# Fitting a nanobody to a sigma-70 region 2 domain

The surface this nanobody covers is mostly helical, mixing greasy side chains with charged ones, and includes a loop near the end of the target chain. The target is an RNA polymerase sigma-70 region 2 domain-containing protein from the FCB group of bacteria.

Target sequence: MPIMELISFARSGDQEAFTSLMRSHEGGIQSFCRRFTKKPDDAEDLVLETFVEAYLKLNQLRNSEAIAHWLRSIARNLCRSWYRKQRMGSPSFSSDP

Starting nanobody: QVQLVESGGGLVQAGGSLRLSCAASGYIDLAGVIGWFRQAPGKEREGVAAMFGILDRPLYADSVKGRFTISRDKGKNTVYLQMDSLKPEDTATYYCAAGLFRGRRVNWDQWGQGTQVTVSS

Predicted complex (target, then binder):
């Protein structure tokens, strides 16, 4: 499927289209996040957080051709925040608000 | 708002298997997480496994890694916990929970009624 159609479907709420879009960028974002982390599990958490932020902010992407750069920008901000704060916690099993 | 219904609990001998189901009666967002918690009498409730909507990424507590497998059906309205190589220590009430992943946390604000799992020696 062409990337432009995939982005269009994702913006309209098609979750399978969004998942496909993120899978196509996962390797690049993972490689980027690994530059900032000591453990692979920390990089995986940052990739997950990047894609959640992208999902929530997809309406802010104005140029569909810039999606790879936009995703990296989100990841960069999250990785820098993670590095500065020395990881605040895993996205795992805390039930504490 | 989603409602969660657990099923599949029961009595099993150590080394046996059970499969728990969590049926969701609402829409689960990609930022959503469905997970399993358990609580034994007199103990704190603890996380067991979770499934993130983004990329269907699973997470497991160290105590169950390699023995339990979380999965989701094709419609993504039902999450399963396959529990193999069960031990008496796994005896607990198992709860399905759901929440949204934001700010590196899951806000677990929806909970099922629980299903009892008892593992006899």
């Amino acid at each position: 499927m062409p990337i432009m159609e995939l982005i269009s479907f994702a913006r309209s709420g098609d979750q399978e289209a969004f998942t496909s879009l993120m899978r196509s960028h996962e390797g690049g974002i993972q490689s980027f996040c690994r530059r900032f982390t000591k453990k692979p599990d920390d990089a995986e958490d940052l990739v997950l957080e990047t894609f959640v932020e992208a999902y929530l902010k997809l309406n802010q992407l104005r140029n569909s051709e810039a999606i790879a750069h936009w995703l990296r920008s989100i990841a960069r901000n999250l990785c820098r925040s993670w590095y500065r704060k020395q990881r605040m916690g895993s996205p795992s099993f805390s039930s504490d608000p | 708002q989603v409602q969660l219904v657990e099923s599949g609990g029961g009595l099993v001998q150590a080394g046996g298997s059970l499969r728990l189901s969590c049926a969701a009666s609402g829409y689960i967002d990609l930022a959503g997480v469905i997970g399993w918690f358990r609580q034994a009498p007199g103990k704190e409730r603890e996380g067991v496994a979770a499934m993130f909507g983004i990329l269907d990424r699973p997470l497991y507590a160290d105590s169950v890694k390699g023995r339990f497998t979380i999965s989701r059906d094709k419609g993504k309205n039902t999450v399963y916990l396959q529990m193999d190589s069960l031990k008496p220590e796994d005896t607990a009430t198992y709860y399905c929970a759901a929440g949204l992943f934001r700010g590196r946390r899951v806000n677990w604000d929806q909970w099922g009624q629980g299903t009892q799992v008892t593992v006899s020696s």

Numbering runs sequentially along each chain, not by an antibody scheme, and all mutations are in the nanobody. Every structure here is a model, and every effect on binding is computed from those models rather than measured.

## Design 1: Gly53→Leu

Problem: What happens when a flexible CDR2 glycine becomes leucine?

Solution: The mutation is expected to enhance affinity and is kept. Neither residue steadily contacts the target, so the effect may be indirect, through loop shape. Nearby, the binder's Arg57 switches its salt bridge from target Asp45 to Glu26.

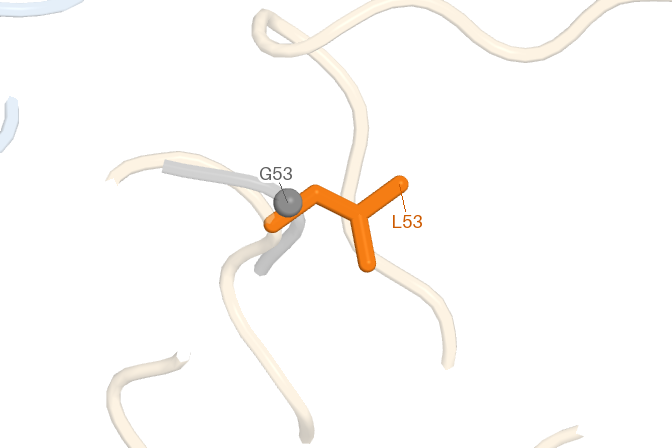
Gly53→Leu, with the old side chain gray and the new orange; target residues, blue in close-ups, are too distant to appear. These views use one predicted model apiece and draw its polar contacts as dashes; the text follows the consensus of the predictions, so the two can differ.

## Design 2: Leu55→His

Problem: How does a polar ring fare at CDR2 position 55?

Solution: Binding is predicted to diminish, so leucine stays. It lies against target Met22, Arg23, Glu26 and Phe51, with a backbone hydrogen bond to Arg23. Histidine reaches only Glu26, and its hydrogen bond there apparently cannot replace the nonpolar contact.

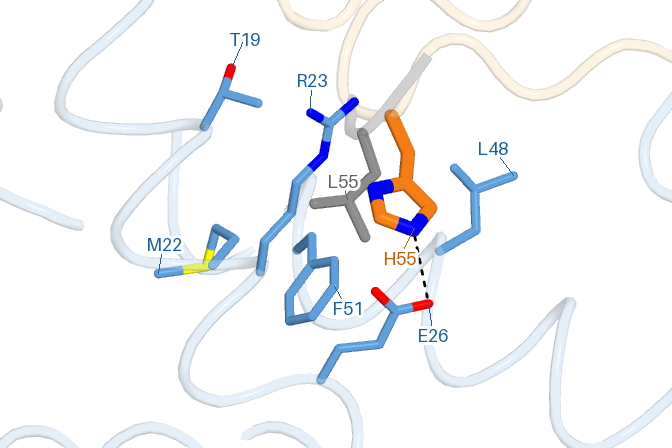
Leu55→His beside target Met22, Arg23, Glu26 and Phe51.

## Design 3: Leu55→Met

Problem: What about flexible, nonpolar methionine?

Solution: Predicted affinity is about the same, and leucine remains. Methionine keeps target Met22, Arg23 and Phe51 and trades Glu26 for Leu48, suggesting that this patch accepts more than one greasy shape.

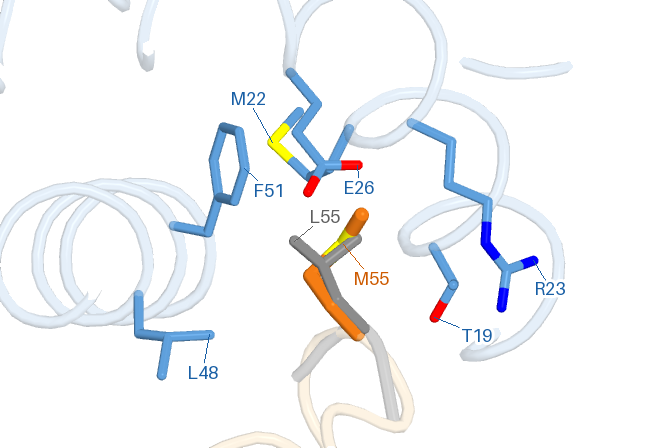
Leu55→Met beside target Met22, Arg23, Leu48 and Phe51.

## Design 4: Leu59→Ile

Problem: Does moving a side-chain branch matter at this CDR2 position?

Solution: The swap is computed to be neutral and is not kept. Both isomers rest against target Phe93, offering similar nonpolar surface.

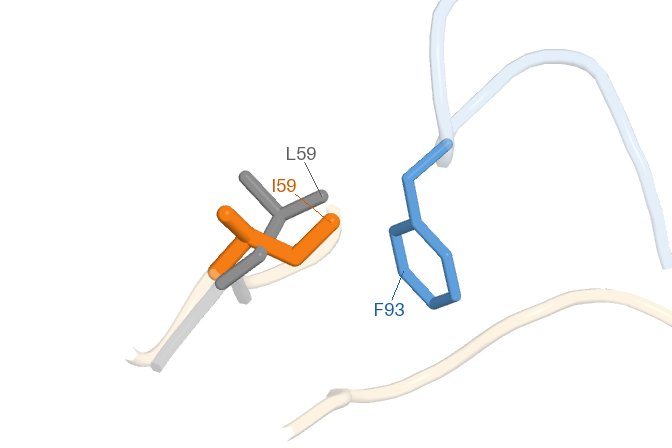
Leu59→Ile beside target Phe93.

## Design 5: Phe52→Trp and Arg104→Leu

Problem: What follows from enlarging a CDR2 ring while removing a CDR3 charge?

Solution: No clear change is predicted, and neither mutation is adopted. Tryptophan meets target Leu48, as phenylalanine does. Leu104 gives up arginine's salt bridges to target Asp42 and Asp45 but lies against Asp45, Leu46, Glu49 and Trp82, which may compensate.

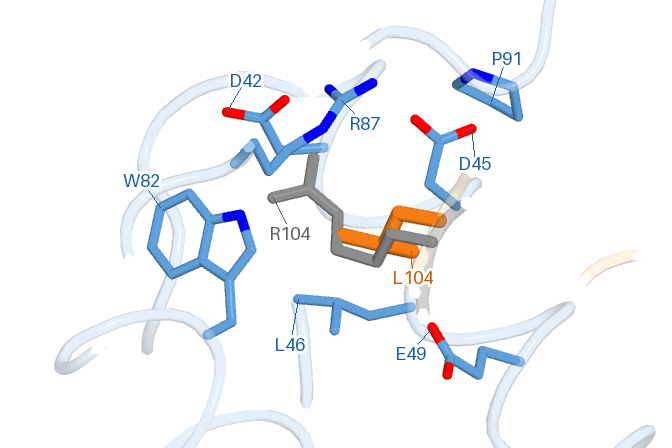
Arg104→Leu beside target Asp42, Asp45, Leu46, Glu49 and Trp82.

## Design 6: Arg104→Asn

Problem: How does a short, neutral amide compare with arginine?

Solution: Expected affinity holds level, and arginine stays. Asparagine loses the salt bridges but retains the backbone hydrogen bond to target Glu49. The positive charge therefore seems dispensable here.

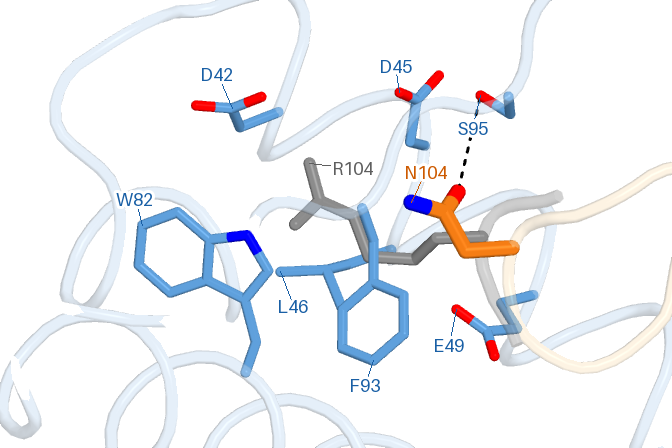
Arg104→Asn beside target Asp42, Asp45 and Glu49.

## Design 7: Ile28→Leu and Leu55→Gly

Problem: What comes of swapping isomers in CDR1 and removing a CDR2 side chain?

Solution: The pair brings a predicted loss and is dropped. Leu28 gains a backbone hydrogen bond to target Gln15, while Gly55 only grazes Met22, abandoning Arg23, Glu26 and Phe51. That vacated patch is a plausible cause, though neither mutation is tested alone.

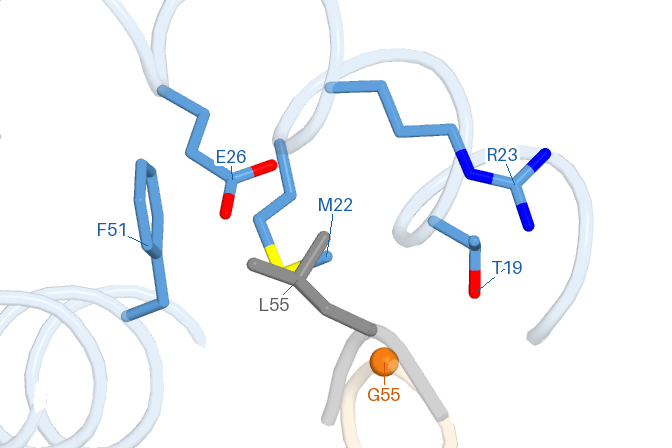
Leu55→Gly beside target Met22, Arg23, Glu26 and Phe51.

## Design 8: Leu55→Ile

Problem: Does branching closer to the backbone matter at position 55?

Solution: Isoleucine is predicted to boost binding and joins Leu53 in the best design so far. It preserves leucine's contacts and adds target Leu48, while the binder's Ile54 gains a backbone hydrogen bond to target Thr19. The stiffer side chain may seat the loop more snugly.

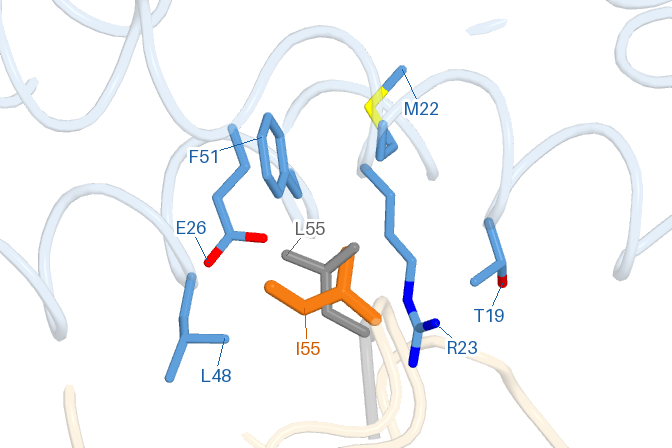
Leu55→Ile beside target Thr19, Met22, Arg23, Glu26, Leu48 and Phe51.

## Design 9: Trp108→Leu

Problem: What happens when a CDR3 tryptophan shrinks to leucine?

Solution: This is computed to be unfavorable, so tryptophan stays. It only brushes target Pro97, and leucine makes no lasting contact. So small a difference hardly explains the result; the ring may help support CDR3.

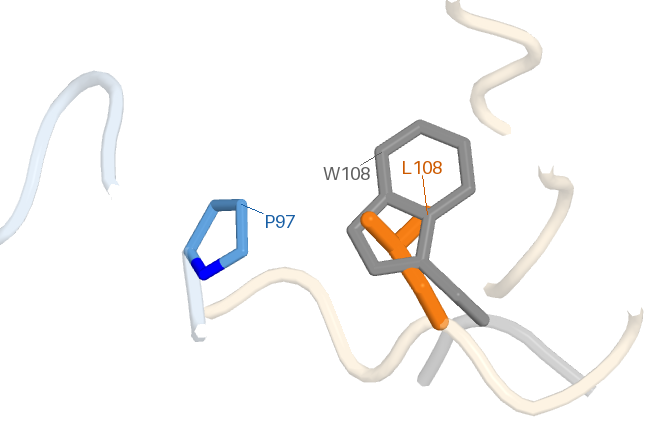
Trp108→Leu near target Pro97.

## Design 10: Tyr27→Ser and Phe52→Met

Problem: How does the binder respond to replacing aromatic residues in CDR1 and CDR2?

Solution: Affinity is expected to fall, and both rings are retained. Ser27 loses tyrosine's hydrogen bond to target Tyr55, while Met52 still meets target Leu48. Either the missing bond or a poorer fit of methionine could be responsible.

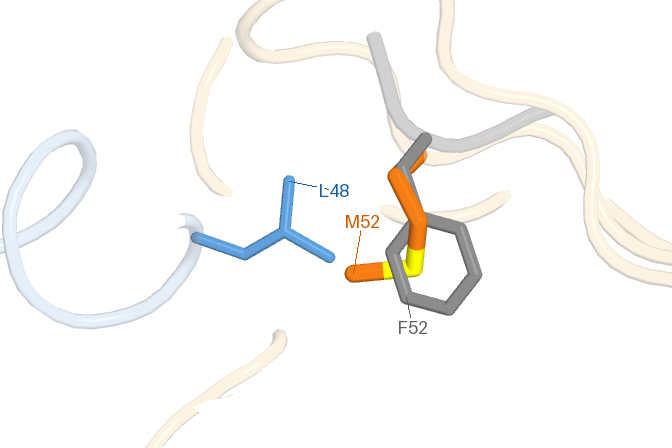
Phe52→Met beside target Leu48.

## Design 11: Asp29→Ser and Leu59→Trp

Problem: What results from removing a CDR1 charge and adding a large CDR2 ring?

Solution: The predicted gain is large, and both mutations are carried forward. Ser29 gives up aspartate's hydrogen bond to target Tyr55. Leu59 has no steady contact in the preceding best design, whereas Trp59 lies against target Phe93 and Pro97.

The binder's Phe52 and Val106 also reach Phe93, and Arg104 forms a backbone-to-backbone hydrogen bond with it. A nonpolar cluster around this ring could explain the gain, but the mutations' shares are not separated.

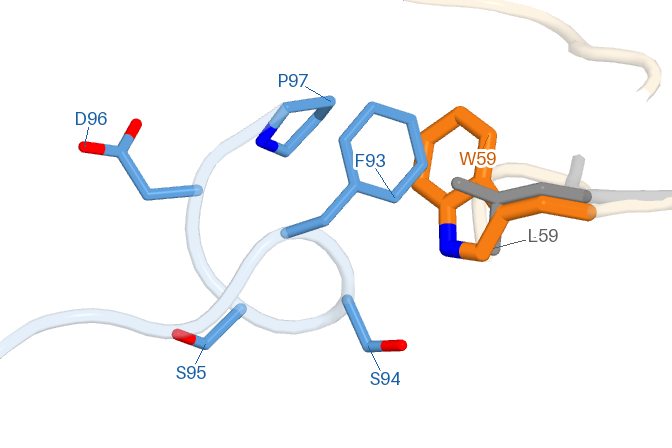
Leu59→Trp beside target Phe93 and Pro97.

## Design 12: Arg104→Glu

Problem: What does reversing the charge at position 104 do?

Solution: The reversal is expected to reduce affinity and is not kept. Arginine rests on target Trp82 and bonds to the Phe93 backbone. Glutamate forms a salt bridge with target Lys85 and touches Phe93, but binder residues 52, 59 and 106 lose that ring. Since neutral asparagine was tolerated earlier, the trouble may be a negative charge near target Asp45 and Glu49.

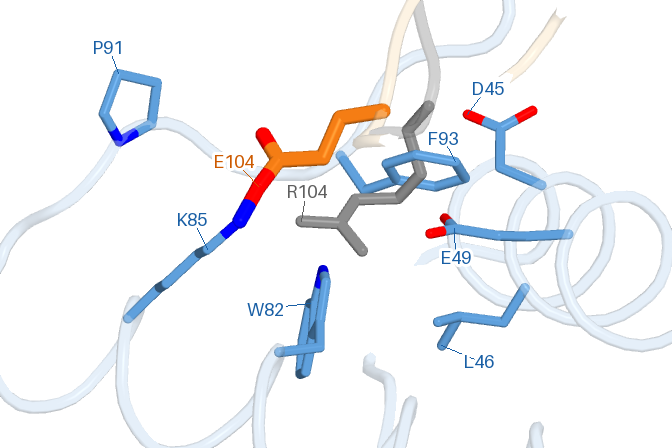
Arg104→Glu beside target Asp45, Glu49, Trp82, Lys85 and Phe93.

## Design 13: Phe52→Asp and Arg57→Ser

Problem: How do two small polar residues fare in CDR2?

Solution: They bring a large predicted loss and are discarded. The variant cannot be placed reliably, so its contacts are unknown. Phe52 had covered target Leu48 and Phe93, while Arg57 touched Leu48 and paired with Glu26. Stripping that cover and putting a charge beside greasy residues may both contribute.

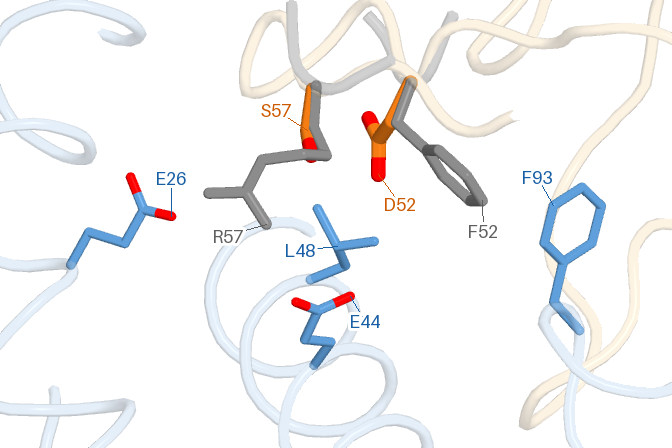
Phe52→Asp and Arg57→Ser laid onto the earlier design's pose, near target Glu26, Leu48 and Phe93.

## Design 14: Ile55→Leu and Asp56→Gly

Problem: What if leucine returns to position 55 with a glycine next door?

Solution: The combination is computed to be unfavorable and is set aside. Leucine touches target Met22 and Glu26 but loses isoleucine's packing against Arg23 and Leu48. Gly56 loses aspartate's faint contact with Arg23. This agrees with the earlier preference for isoleucine, although glycine may also loosen the loop.

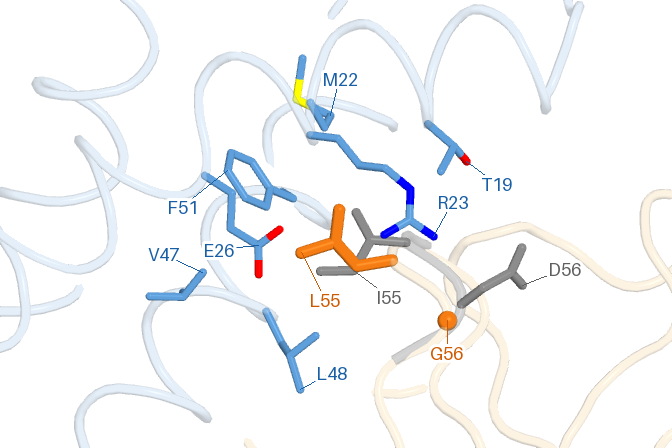
Ile55→Leu and Asp56→Gly near target Met22, Arg23, Glu26, Leu48 and Phe51.

## Design 15: Ser29→Trp and Phe101→Val

Problem: What follows from adding a ring to CDR1 and taking one from CDR3?

Solution: Binding is predicted to diminish sharply, with no trustworthy model of the complex, so neither mutation stays. Ser29 had only skimmed target Tyr55, while Phe101 lay against target Leu48 and Glu49. Valine may leave a gap, tryptophan may crowd the interface, or both.

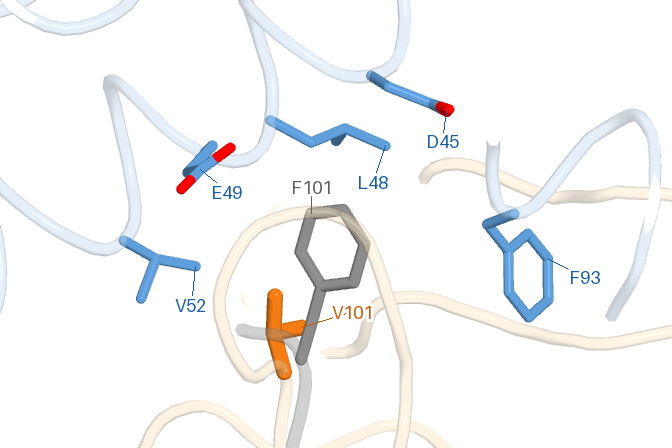
Phe101→Val laid onto the earlier design's pose, near target Leu48, Glu49 and Val52.

## Design 16: Ile55→Asn

Problem: Can a polar residue of similar size stand in for isoleucine?

Solution: Asparagine is expected to reduce affinity greatly, so isoleucine remains. The amide scarcely reaches target Leu48 and loses Arg23 and Phe51, while the binder's Ile54 loses its bond to target Thr19. As with histidine, polarity seems ill suited to this patch.

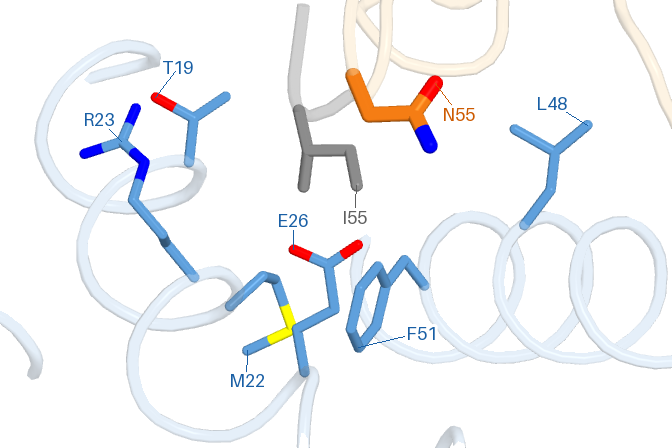
Ile55→Asn beside target Thr19, Arg23, Leu48 and Phe51.

## Design 17: Ile55→Leu and Trp59→Leu

Problem: What happens when both positions return to their starting leucines?

Solution: A large loss is predicted, and the pair is dropped. Leu55 keeps isoleucine's contacts, but Leu59 lets go of target Phe93 and Pro97, and the binder's Phe52 also leaves Phe93. This suggests that Trp59 matters, without isolating it.

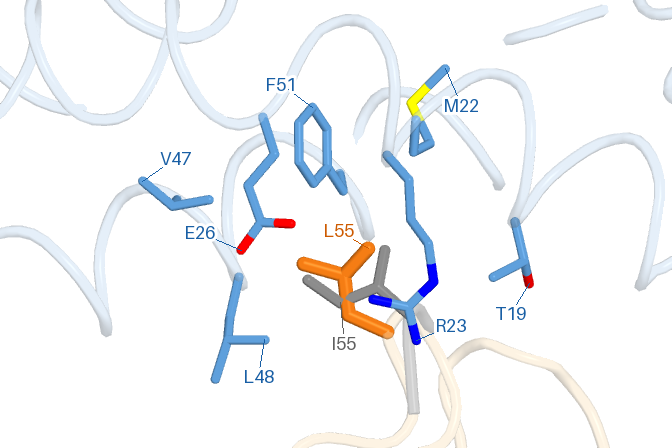
Ile55→Leu beside target Arg23, Glu26, Leu48 and Phe51.

## The resulting nanobody

Design 11 is the best overall, carrying Asp29→Ser, Gly53→Leu, Leu55→Ile and Leu59→Trp. Its interface is modelled with confidence, and it is expected to bind far more strongly than the starting nanobody.

Final sequence: QVQLVESGGGLVQAGGSLRLSCAASGYISLAGVIGWFRQAPGKEREGVAAMFLIIDRPWYADSVKGRFTISRDKGKNTVYLQMDSLKPEDTATYYCAAGLFRGRRVNWDQWGQGTQVTVSS

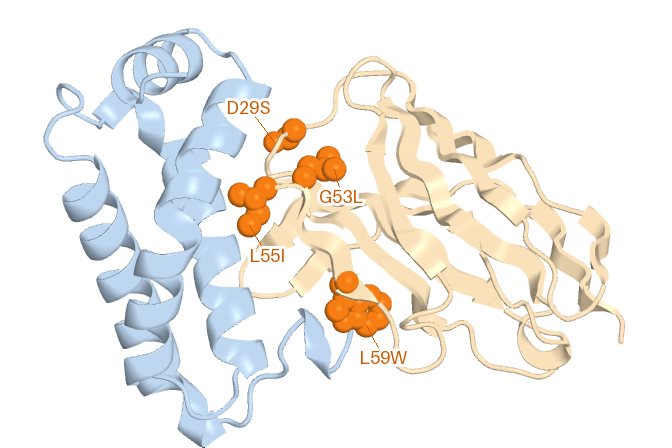
The final complex, with the target pale blue, the binder pale orange and the changed side chains as orange spheres.

## What this target wants

The predictions favor nonpolar cover on the target's helices. Binder Leu30 and Ile54 cover target Phe18 and Tyr55, while binder Phe52 and Phe101 meet target Leu48. Position 55 needs a greasy side chain against target Arg23, Leu48 and Phe51, preferably isoleucine. Beside it, leucine is favored over glycine at 53, and binder Arg57 pairs with target Glu26.

In the target's loop, Phe93 gathers the binder's Phe52, Trp59, Val106 and Trp108, and the predictions favor keeping large rings at 59 and 108. Binder position 104 appears to tolerate positive or neutral residues.

The predictions argue against histidine or asparagine at 55, glutamate at 104 and leucine at 108. Glycine at 55 and removal of the rings at 27, 52 or 101 also look risky, though that evidence comes only from paired mutations.